Student: A methionine sits in a loop of bacterial NrdH-redoxin, within the site this antibody Fv is modeled against. What does that site ask of a binder?

The target is: MTDKVVVYTSPSCSWCRKLKSYLKAANVSFKEVDVSKDPSKAEELYRKSGQMGVPVTLVGSNVIVGFDKQKIDSLLGIH

The starting design is: VH: EVQLVESGGGLVQPGGSLRLSCAASGLTVSSSFMRWVRQAPGKGLEWVSLIRPSGKTHYADSVKGRFIISRHNSKNILYLQMNSLRAEDTAVYFCARMSFSEPKDVWGQGTAVTVSA VL: DIQLTQSPSFLSASVGDRVTITCRASQGINLNLAWYQQKPGRAPKLLIYAAYSPLSGVPSRFSGSGSGTVFTLTISSLQPEDFATYYCQQFKRLPFTFGQGTKLEIK

Modelled complex:
């Protein structure tokens, strides 16, 4: 089974938009979690990543803070 | 517009108490990671306390047991109750939201606390 | 607790200079480091989050790098408005400590 990709975002986050555009261009399906409207999602982000900033990408058990293109490419096989 | 405004600072004797308030507009305190950071005169920044959206609280060791961070959700106000104050608590106290998104790190202008006999 | 040590603590430089400020963590913190600028009498301003991600509106002359335990903030061509005190903060683990600061003054 392919690992699910989850991206934690907020509406005013420009790096979140850049990351989402990159993943779409690479044909990567992902679930988006908006942390700005739901305190439980903000807490979930903190529990998963140990910090509160967005974007954060989960690839299976891997946690990627920020738009770390090299790590995203490696984990998702993007070339 | 997003704004944080601190109040409640002043001169207090050692052993005394003071409550700082931070009124928020343009952001929701109860859904944010809200913090207090202080700066002694001529010194660097020191993290003091955090309240999470869940309501869980965290403190620096230097203030643990003496300071209480809290919030009033319907008034959209963050508080810092400071008890058993010491001279080393003298500082400007900033309330701030830890940002979930660029460019939304938001700080108040600070409120001064002086602990002096 | 995770200690952050900045070097240098004080830096004198001229407009147009390239300056580099280093932050060293006592433990590995991955990319969980932020850089702040503070001008006298004002609140800190977040410049860089997650070690290298500048916030919107931050001039392109500011850049961050590093991971793990050693991080740098670089100003590629110093401008008059850049004279300030700079702080790093780690957000890997509570308490979210700050570095002691680097005061950048005009030569």
């Amino acid at each position: 089974m392919t690992d699910k990709v989850v991206v934690y975002t907020s509406p005013s986050c420009s790096w979140c938009r850049k990351l989402k555009s990159y993943l779409k261009a690479a044909n990567v399906s992902f679930k988006e979690v908006d942390v700005s409207k739901d305190p439980s999602k903000a807490e979930e982000l903190y529990r998963k990543s140990g910090q509160m900033g967005v974007p954060v990408t989960l690839v299976g058990s891997n946690v990627i803070v920020g738009f770390d293109k090299q790590k995203i490419d490696s984990l998702l096989g993007i070339h | 517009e997003v704004q944080l405004v601190e109040s409640g600072g002043g001169l207090v004797q050692p052993g005394g108490s003071l409550r700082l308030s931070c009124a928020a507009s343009g952001l929701t305190v109860s859904s944010s990671f809200m913090r207090w950071v202080r700066q002694a005169p001529g010194k660097g920044l020191e993290w003091v306390s955090l309240i999470r959206p869940s309501g869980k609280t965290h403190y620096a060791d230097s203030v643990k047991g003496r300071f209480i961070i809290s919030r009033h959700n319907s008034k959209n106000i963050l508080y810092l109750q400071m008890n058993s104050l010491r001279a080393e608590d003298t500082a400007v106290y900033f309330c701030a939201r830890m940002s979930f998104s660029e460019p939304k790190d938001v700080w108040g202008q600070g409120t001064a606390v002086t602990v002096s006999a | 607790d995770i200690q952050l040590t900045q070097s240098p603590s004080f830096l004198s430089a001229s407009v147009g200079d390239r300056v580099t400020i280093t932050c060293r963590a006592s433990q590995g913190i991955n990319l969980n480091l932020a850089w702040y600028q503070q001008k006298p009498g004002r609140a800190p301003k977040l410049l860089i989050y997650a070690a290298y991600s500048p916030l919107s509106g931050v001039p392109s002359r500011f850049s961050g790098s590093g991971s793990g335990t050693v991080f740098t903030l670089t100003i590629s061509s110093l401008q008059p408005e850049d004279f300030a005190t700079y702080y790093c903060q780690q957000f890997k683990r509570l308490p979210f400590t700050f570095g002691q600061g680097t005061k950048l003054e005009i030569k």

Tutor: Every complex here is a computed model, and every binding outcome is a prediction drawn from it, with nothing measured. HC and LC mark the binder's heavy and light chains, each numbered sequentially.

That methionine is target Met52, initially surrounded by HC Phe33, HC Met98, HC Phe100 and LC Phe96. The starting design is the current lead until something scores above it.

Student: What happens with LC phenylalanine 91 to leucine?

Tutor: It is predicted to diminish binding, so phenylalanine stays. In CDR-L3, its ring rests against target Gln51. Leucine is still hydrophobic but lacks that broad, flat face, which may matter here. The variant cannot be placed reliably on the target, so its contacts are unknown.

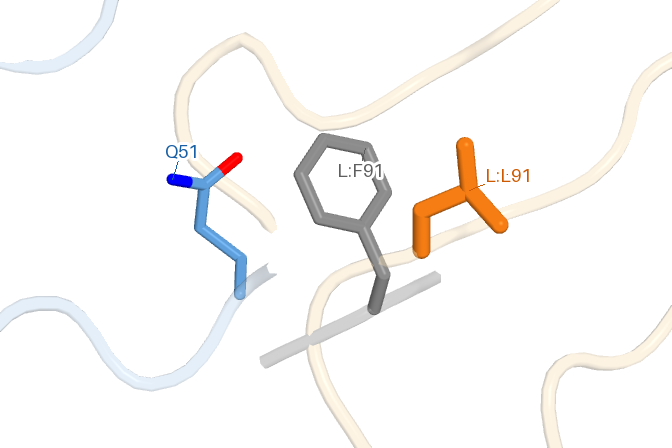
LC phenylalanine 91 to leucine beside target Gln51, with the old side chain gray, the new one orange and target residues blue. In every panel, a dashed line is a polar contact in that particular model; only those that persist from model to model count as bonds in the text.

Student: And HC glutamate 102 to aspartate?

Tutor: It scores about level with the current lead and is not kept. This CDR-H3 glutamate hydrogen-bonds to target Ser14 and Trp15, whereas the shorter aspartate only grazes target Ser10 and Ser12. The HC Ser101 backbone gains hydrogen bonds to those two serines, and HC Pro53 meets target Glu43, perhaps offsetting the loss.

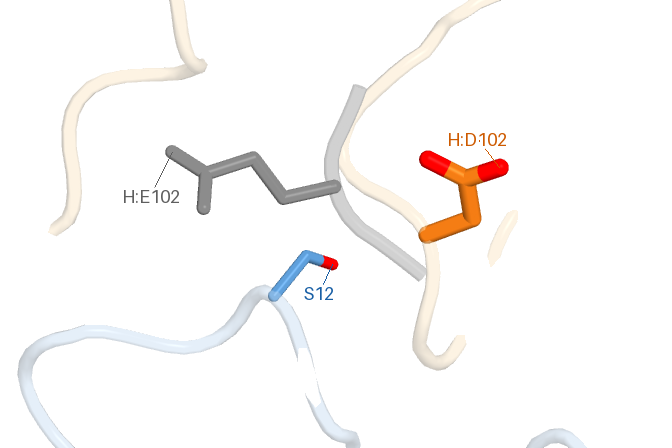
HC glutamate 102 to aspartate near target Ser12, with the old binder laid onto the new pose.

Student: What about HC glutamate 102 to serine?

Tutor: That is expected to hurt, and glutamate remains. No dependable arrangement emerges to compare with glutamate's bonds to target Ser14 and Trp15. Since aspartate is tolerated, I infer that the position favors a carboxylate, or at least more reach than serine offers.

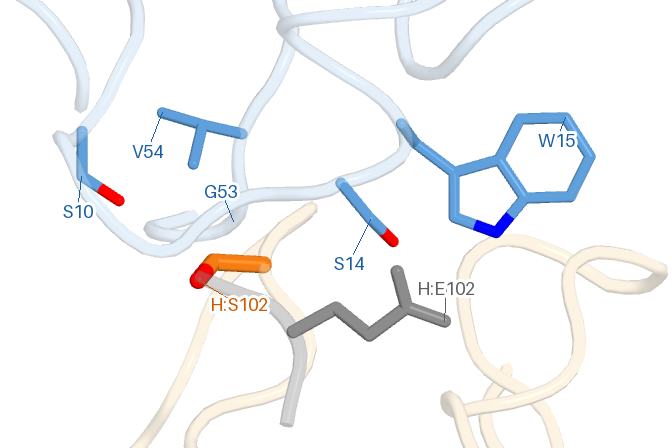
HC glutamate 102 to serine, laid onto the earlier pose, with target Ser10, Ser14, Trp15, Gly53 and Val54.

Student: How does LC leucine 31 to asparagine fare?

Tutor: It is predicted to boost binding and becomes the current lead. Leucine in this CDR-L1 position only brushes target Val65 and Asp68, while asparagine hydrogen-bonds to the backbone of target Val65. An amide can satisfy an exposed backbone group as a hydrocarbon cannot, which probably explains the gain.

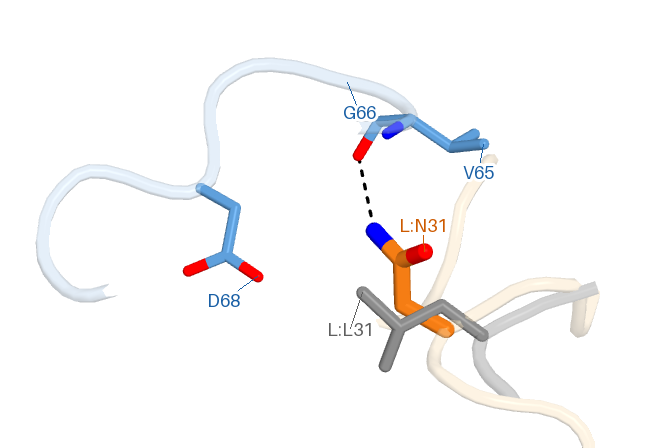
LC leucine 31 to asparagine with target Val65, Gly66 and Asp68.

Student: What does LC phenylalanine 91 to tyrosine do?

Tutor: It scores below the current lead and is dropped. Both rings lie against target Gln51, but contacts shift elsewhere. HC Phe100 leaves target Val35 and Ala42, and LC Tyr49 loses its hydrogen bond to target Gln51. In exchange, LC Tyr49 bonds to the target Val54 backbone and HC Pro53 meets target Pro39. The added hydroxyl may nudge the interface into a poorer fit.

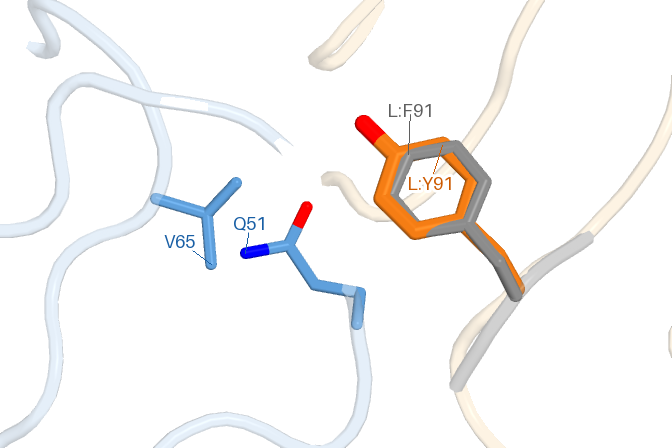
LC phenylalanine 91 to tyrosine with target Gln51 and Val65.

Student: Suppose the step is HC serine 101 to aspartate.

Tutor: Predicted binding is essentially unchanged, so serine stays. In CDR-H3, serine uses its backbone to hydrogen-bond with target Ser10. Aspartate also bonds to that residue, adds a backbone-to-backbone bond with target Cys13 and leans on target Val54. The cost of stripping water from a charge may cancel those additions.

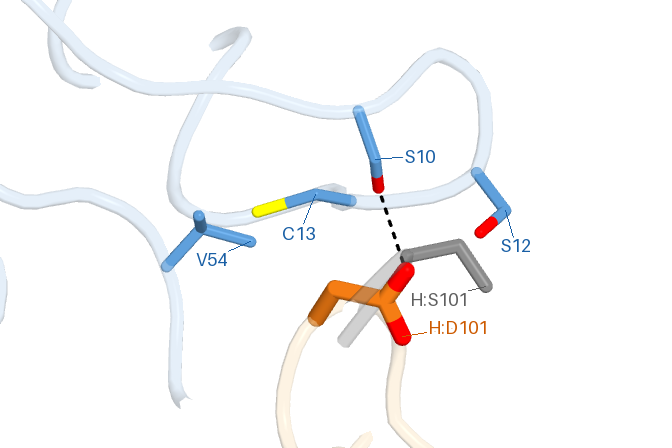
HC serine 101 to aspartate with target Ser10, Ser12, Cys13 and Val54.

Student: And LC tyrosine 49 to isoleucine?

Tutor: By the model, that design is far less likely to bind, and it is set aside. Although a framework residue, LC Tyr49 hydrogen-bonds to target Gln51 and to the backbone of target Gly53, while lying against that glycine. Isoleucine has neither ring nor hydroxyl, a plausible reason why the variant finds no convincing placement.

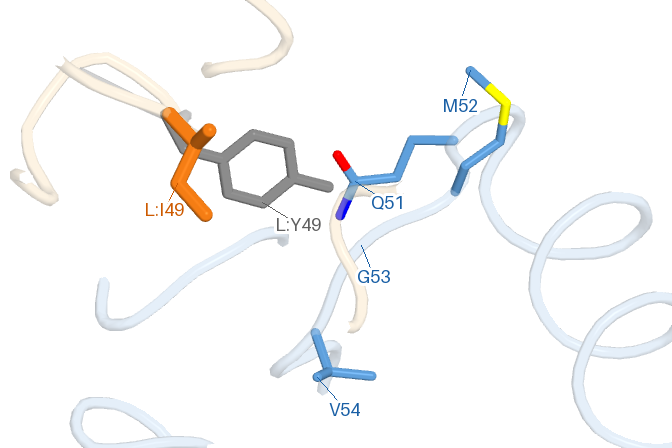
LC tyrosine 49 to isoleucine, laid onto the earlier pose, with target Gln51 through Val54.

Student: What about LC tyrosine 49 to valine?

Tutor: It scores far below the current lead, so tyrosine stays. The modeled complex is again too uncertain to read. Valine is shorter still, and its side chain cannot replace the hydrogen bonds to target Gln51 and Gly53. Hydrophobic character alone seems insufficient.

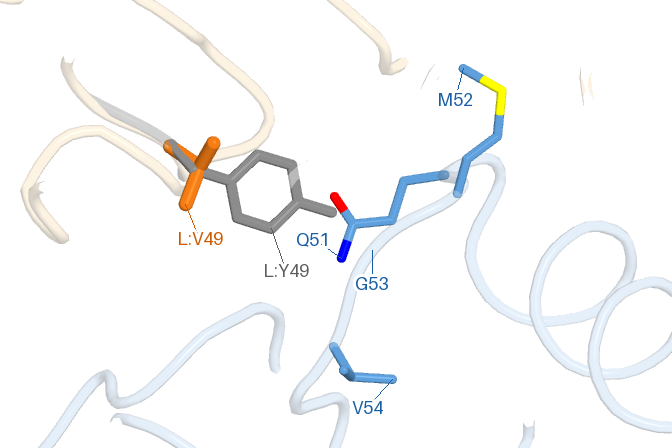
LC tyrosine 49 to valine, laid onto the earlier pose, with target Gln51 through Val54.

Student: How does LC asparagine 32 to serine compare?

Tutor: It is expected neither to help nor to hurt, and is not carried forward. This CDR-L1 asparagine skims target Gln51 and Val65, and serine skims only the glutamine. LC Tyr49 also loses its hydrogen bond to target Gln51, suggesting that this bond alone does not account for the tyrosine's value.

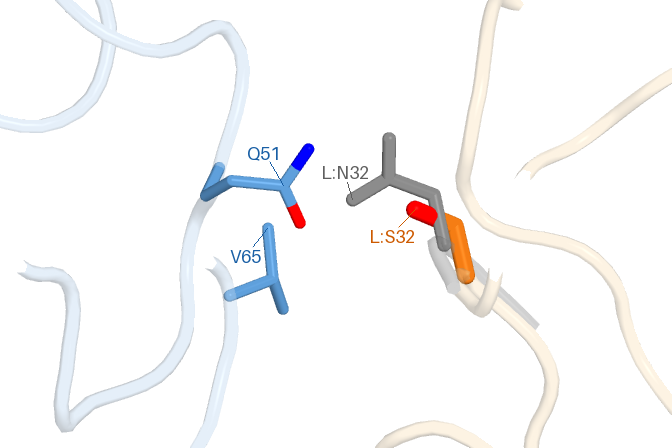
LC asparagine 32 to serine with target Gln51 and Val65.

Student: What follows from HC arginine 52 to alanine?

Tutor: It is predicted to diminish binding sharply, and arginine is retained. From CDR-H2, arginine forms a salt bridge with target Glu43 and lies along both that residue and target Tyr46, on a helix. Alanine gives no trustworthy complex. Charge and reach disappear together, so either or both could be responsible.

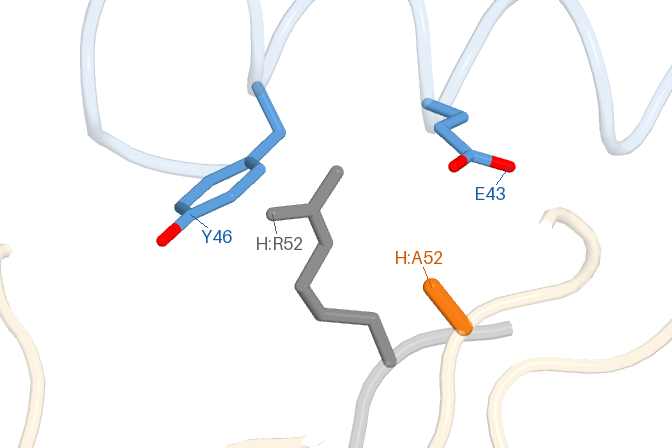
HC arginine 52 to alanine with target Glu43 and Tyr46.

Student: And LC tyrosine 49 to lysine?

Tutor: The substitution is expected to hurt badly and is discarded. The model cannot settle where this variant sits. Lysine is long and can donate hydrogen bonds, but a flexible, charged chain is apparently a poor stand-in against target Gly53. Like isoleucine and valine, it lacks a flat ring that can lie close to a glycine's backbone.

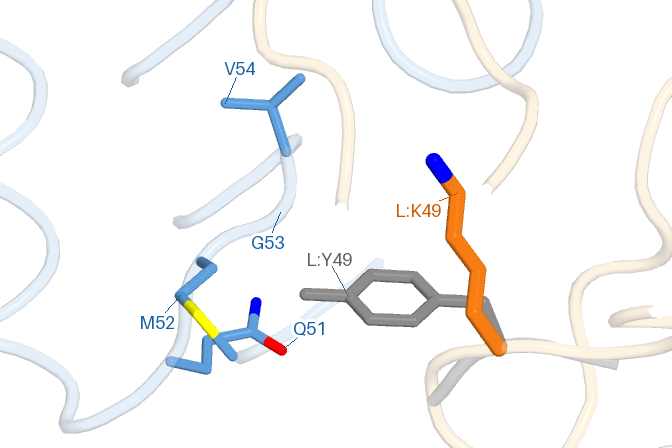
LC tyrosine 49 to lysine, laid onto the earlier pose, with target Gln51 through Val54.

Student: What happens with HC methionine 98 to glutamate?

Tutor: The design is more likely to bind, by the model, and becomes the current lead, retaining LC Asn31. Either CDR-H3 side chain presses against target Met52, glutamate presumably through its methylene groups. LC Tyr49 gains packing with target Val54 and Val65, while HC Phe100 loses target Val35 and Ala42. The binder may settle differently, but these contacts do not clearly explain the gain.

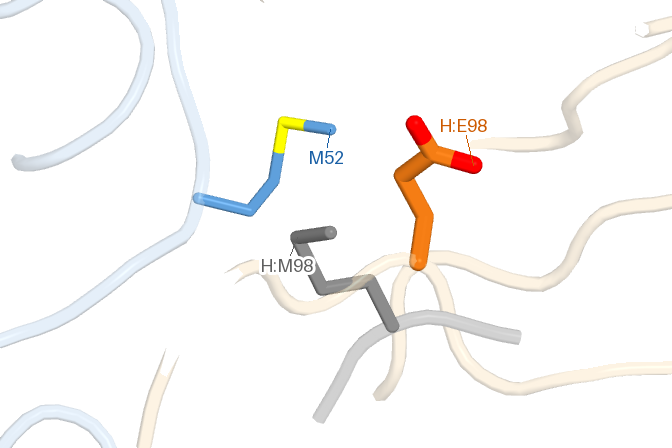
HC methionine 98 to glutamate with target Met52.

Student: What about HC valine 29 to phenylalanine?

Tutor: It scores above the current lead and takes its place. Neither side chain at this CDR-H1 position keeps in contact with the target, but nearby HC Ser31 gains a hydrogen bond to the target Ser36 backbone. The larger ring may support the loop from within, positioning that serine.

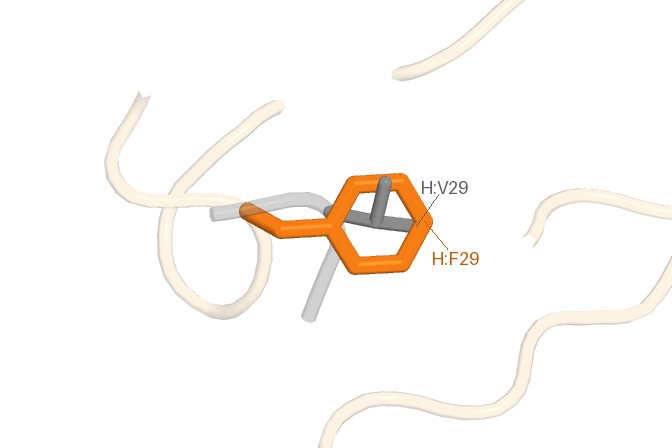
HC valine 29 to phenylalanine, with no target residue close enough to be drawn.

Student: And HC serine 32 to tyrosine?

Tutor: This step is predicted to diminish binding greatly, so serine stays. Serine has no lasting target contact, and tyrosine makes only a glancing one with target Ser36. Meanwhile, HC Ser31 loses both its bond to the target Ser36 backbone and its packing against target Pro39. The added bulk probably displaces CDR-H1.

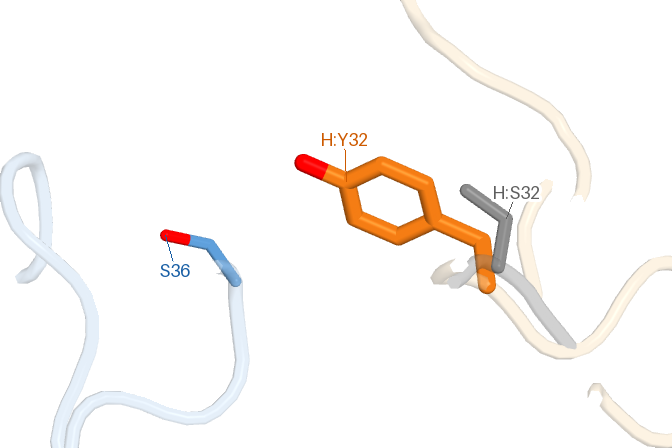
HC serine 32 to tyrosine with target Ser36.

Student: How does LC proline 54 to valine fare?

Tutor: It is about as likely to bind, by the model, and proline remains. Both residues hydrogen-bond from CDR-L2 to target Trp15 through their own backbone, which may be why the side-chain swap matters little.

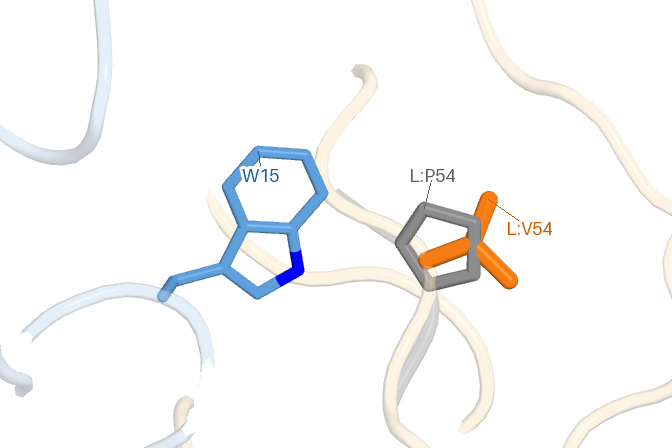
LC proline 54 to valine with target Trp15.

Student: Where does that leave the design?

Tutor: The best design combines LC leucine 31 to asparagine, HC methionine 98 to glutamate and HC valine 29 to phenylalanine. By the model, it is far more likely to bind than the start, and its interface is predicted with confidence.

Its sequence is: VH: EVQLVESGGGLVQPGGSLRLSCAASGLTFSSSFMRWVRQAPGKGLEWVSLIRPSGKTHYADSVKGRFIISRHNSKNILYLQMNSLRAEDTAVYFCARESFSEPKDVWGQGTAVTVSA VL: DIQLTQSPSFLSASVGDRVTITCRASQGINNNLAWYQQKPGRAPKLLIYAAYSPLSGVPSRFSGSGSGTVFTLTISSLQPEDFATYYCQQFKRLPFTFGQGTKLEIK

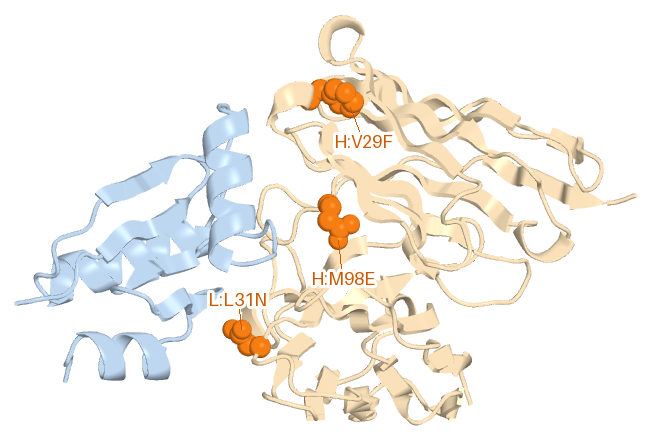
The whole final complex, with the target pale blue, the binder pale orange and side chains that differ from the start as orange spheres.

Student: So what does this target want from a binder?

Tutor: The predictions favor a largely hydrophobic cradle for target Met52, formed by HC Phe33, HC Leu50, HC Phe100 and LC Phe96, with glutamate preferred over methionine at HC position 98. They favor the long, positive HC Arg52 against target Glu43, the plain ring of LC Phe91 against target Gln51, and an acidic residue at HC position 102. LC Tyr49 is preferred over every replacement tried, though its final contact is packing against target Val54.

They also favor small polar partners for exposed target backbone: LC Asn31 for target Val65, and HC Ser31, apparently supported by HC Phe29, for target Ser36. They argue against aliphatic or lysine replacements for LC Tyr49, leucine or tyrosine at LC position 91, trimming HC Arg52 to alanine or HC Glu102 to serine, and a bulky ring in place of HC Ser32.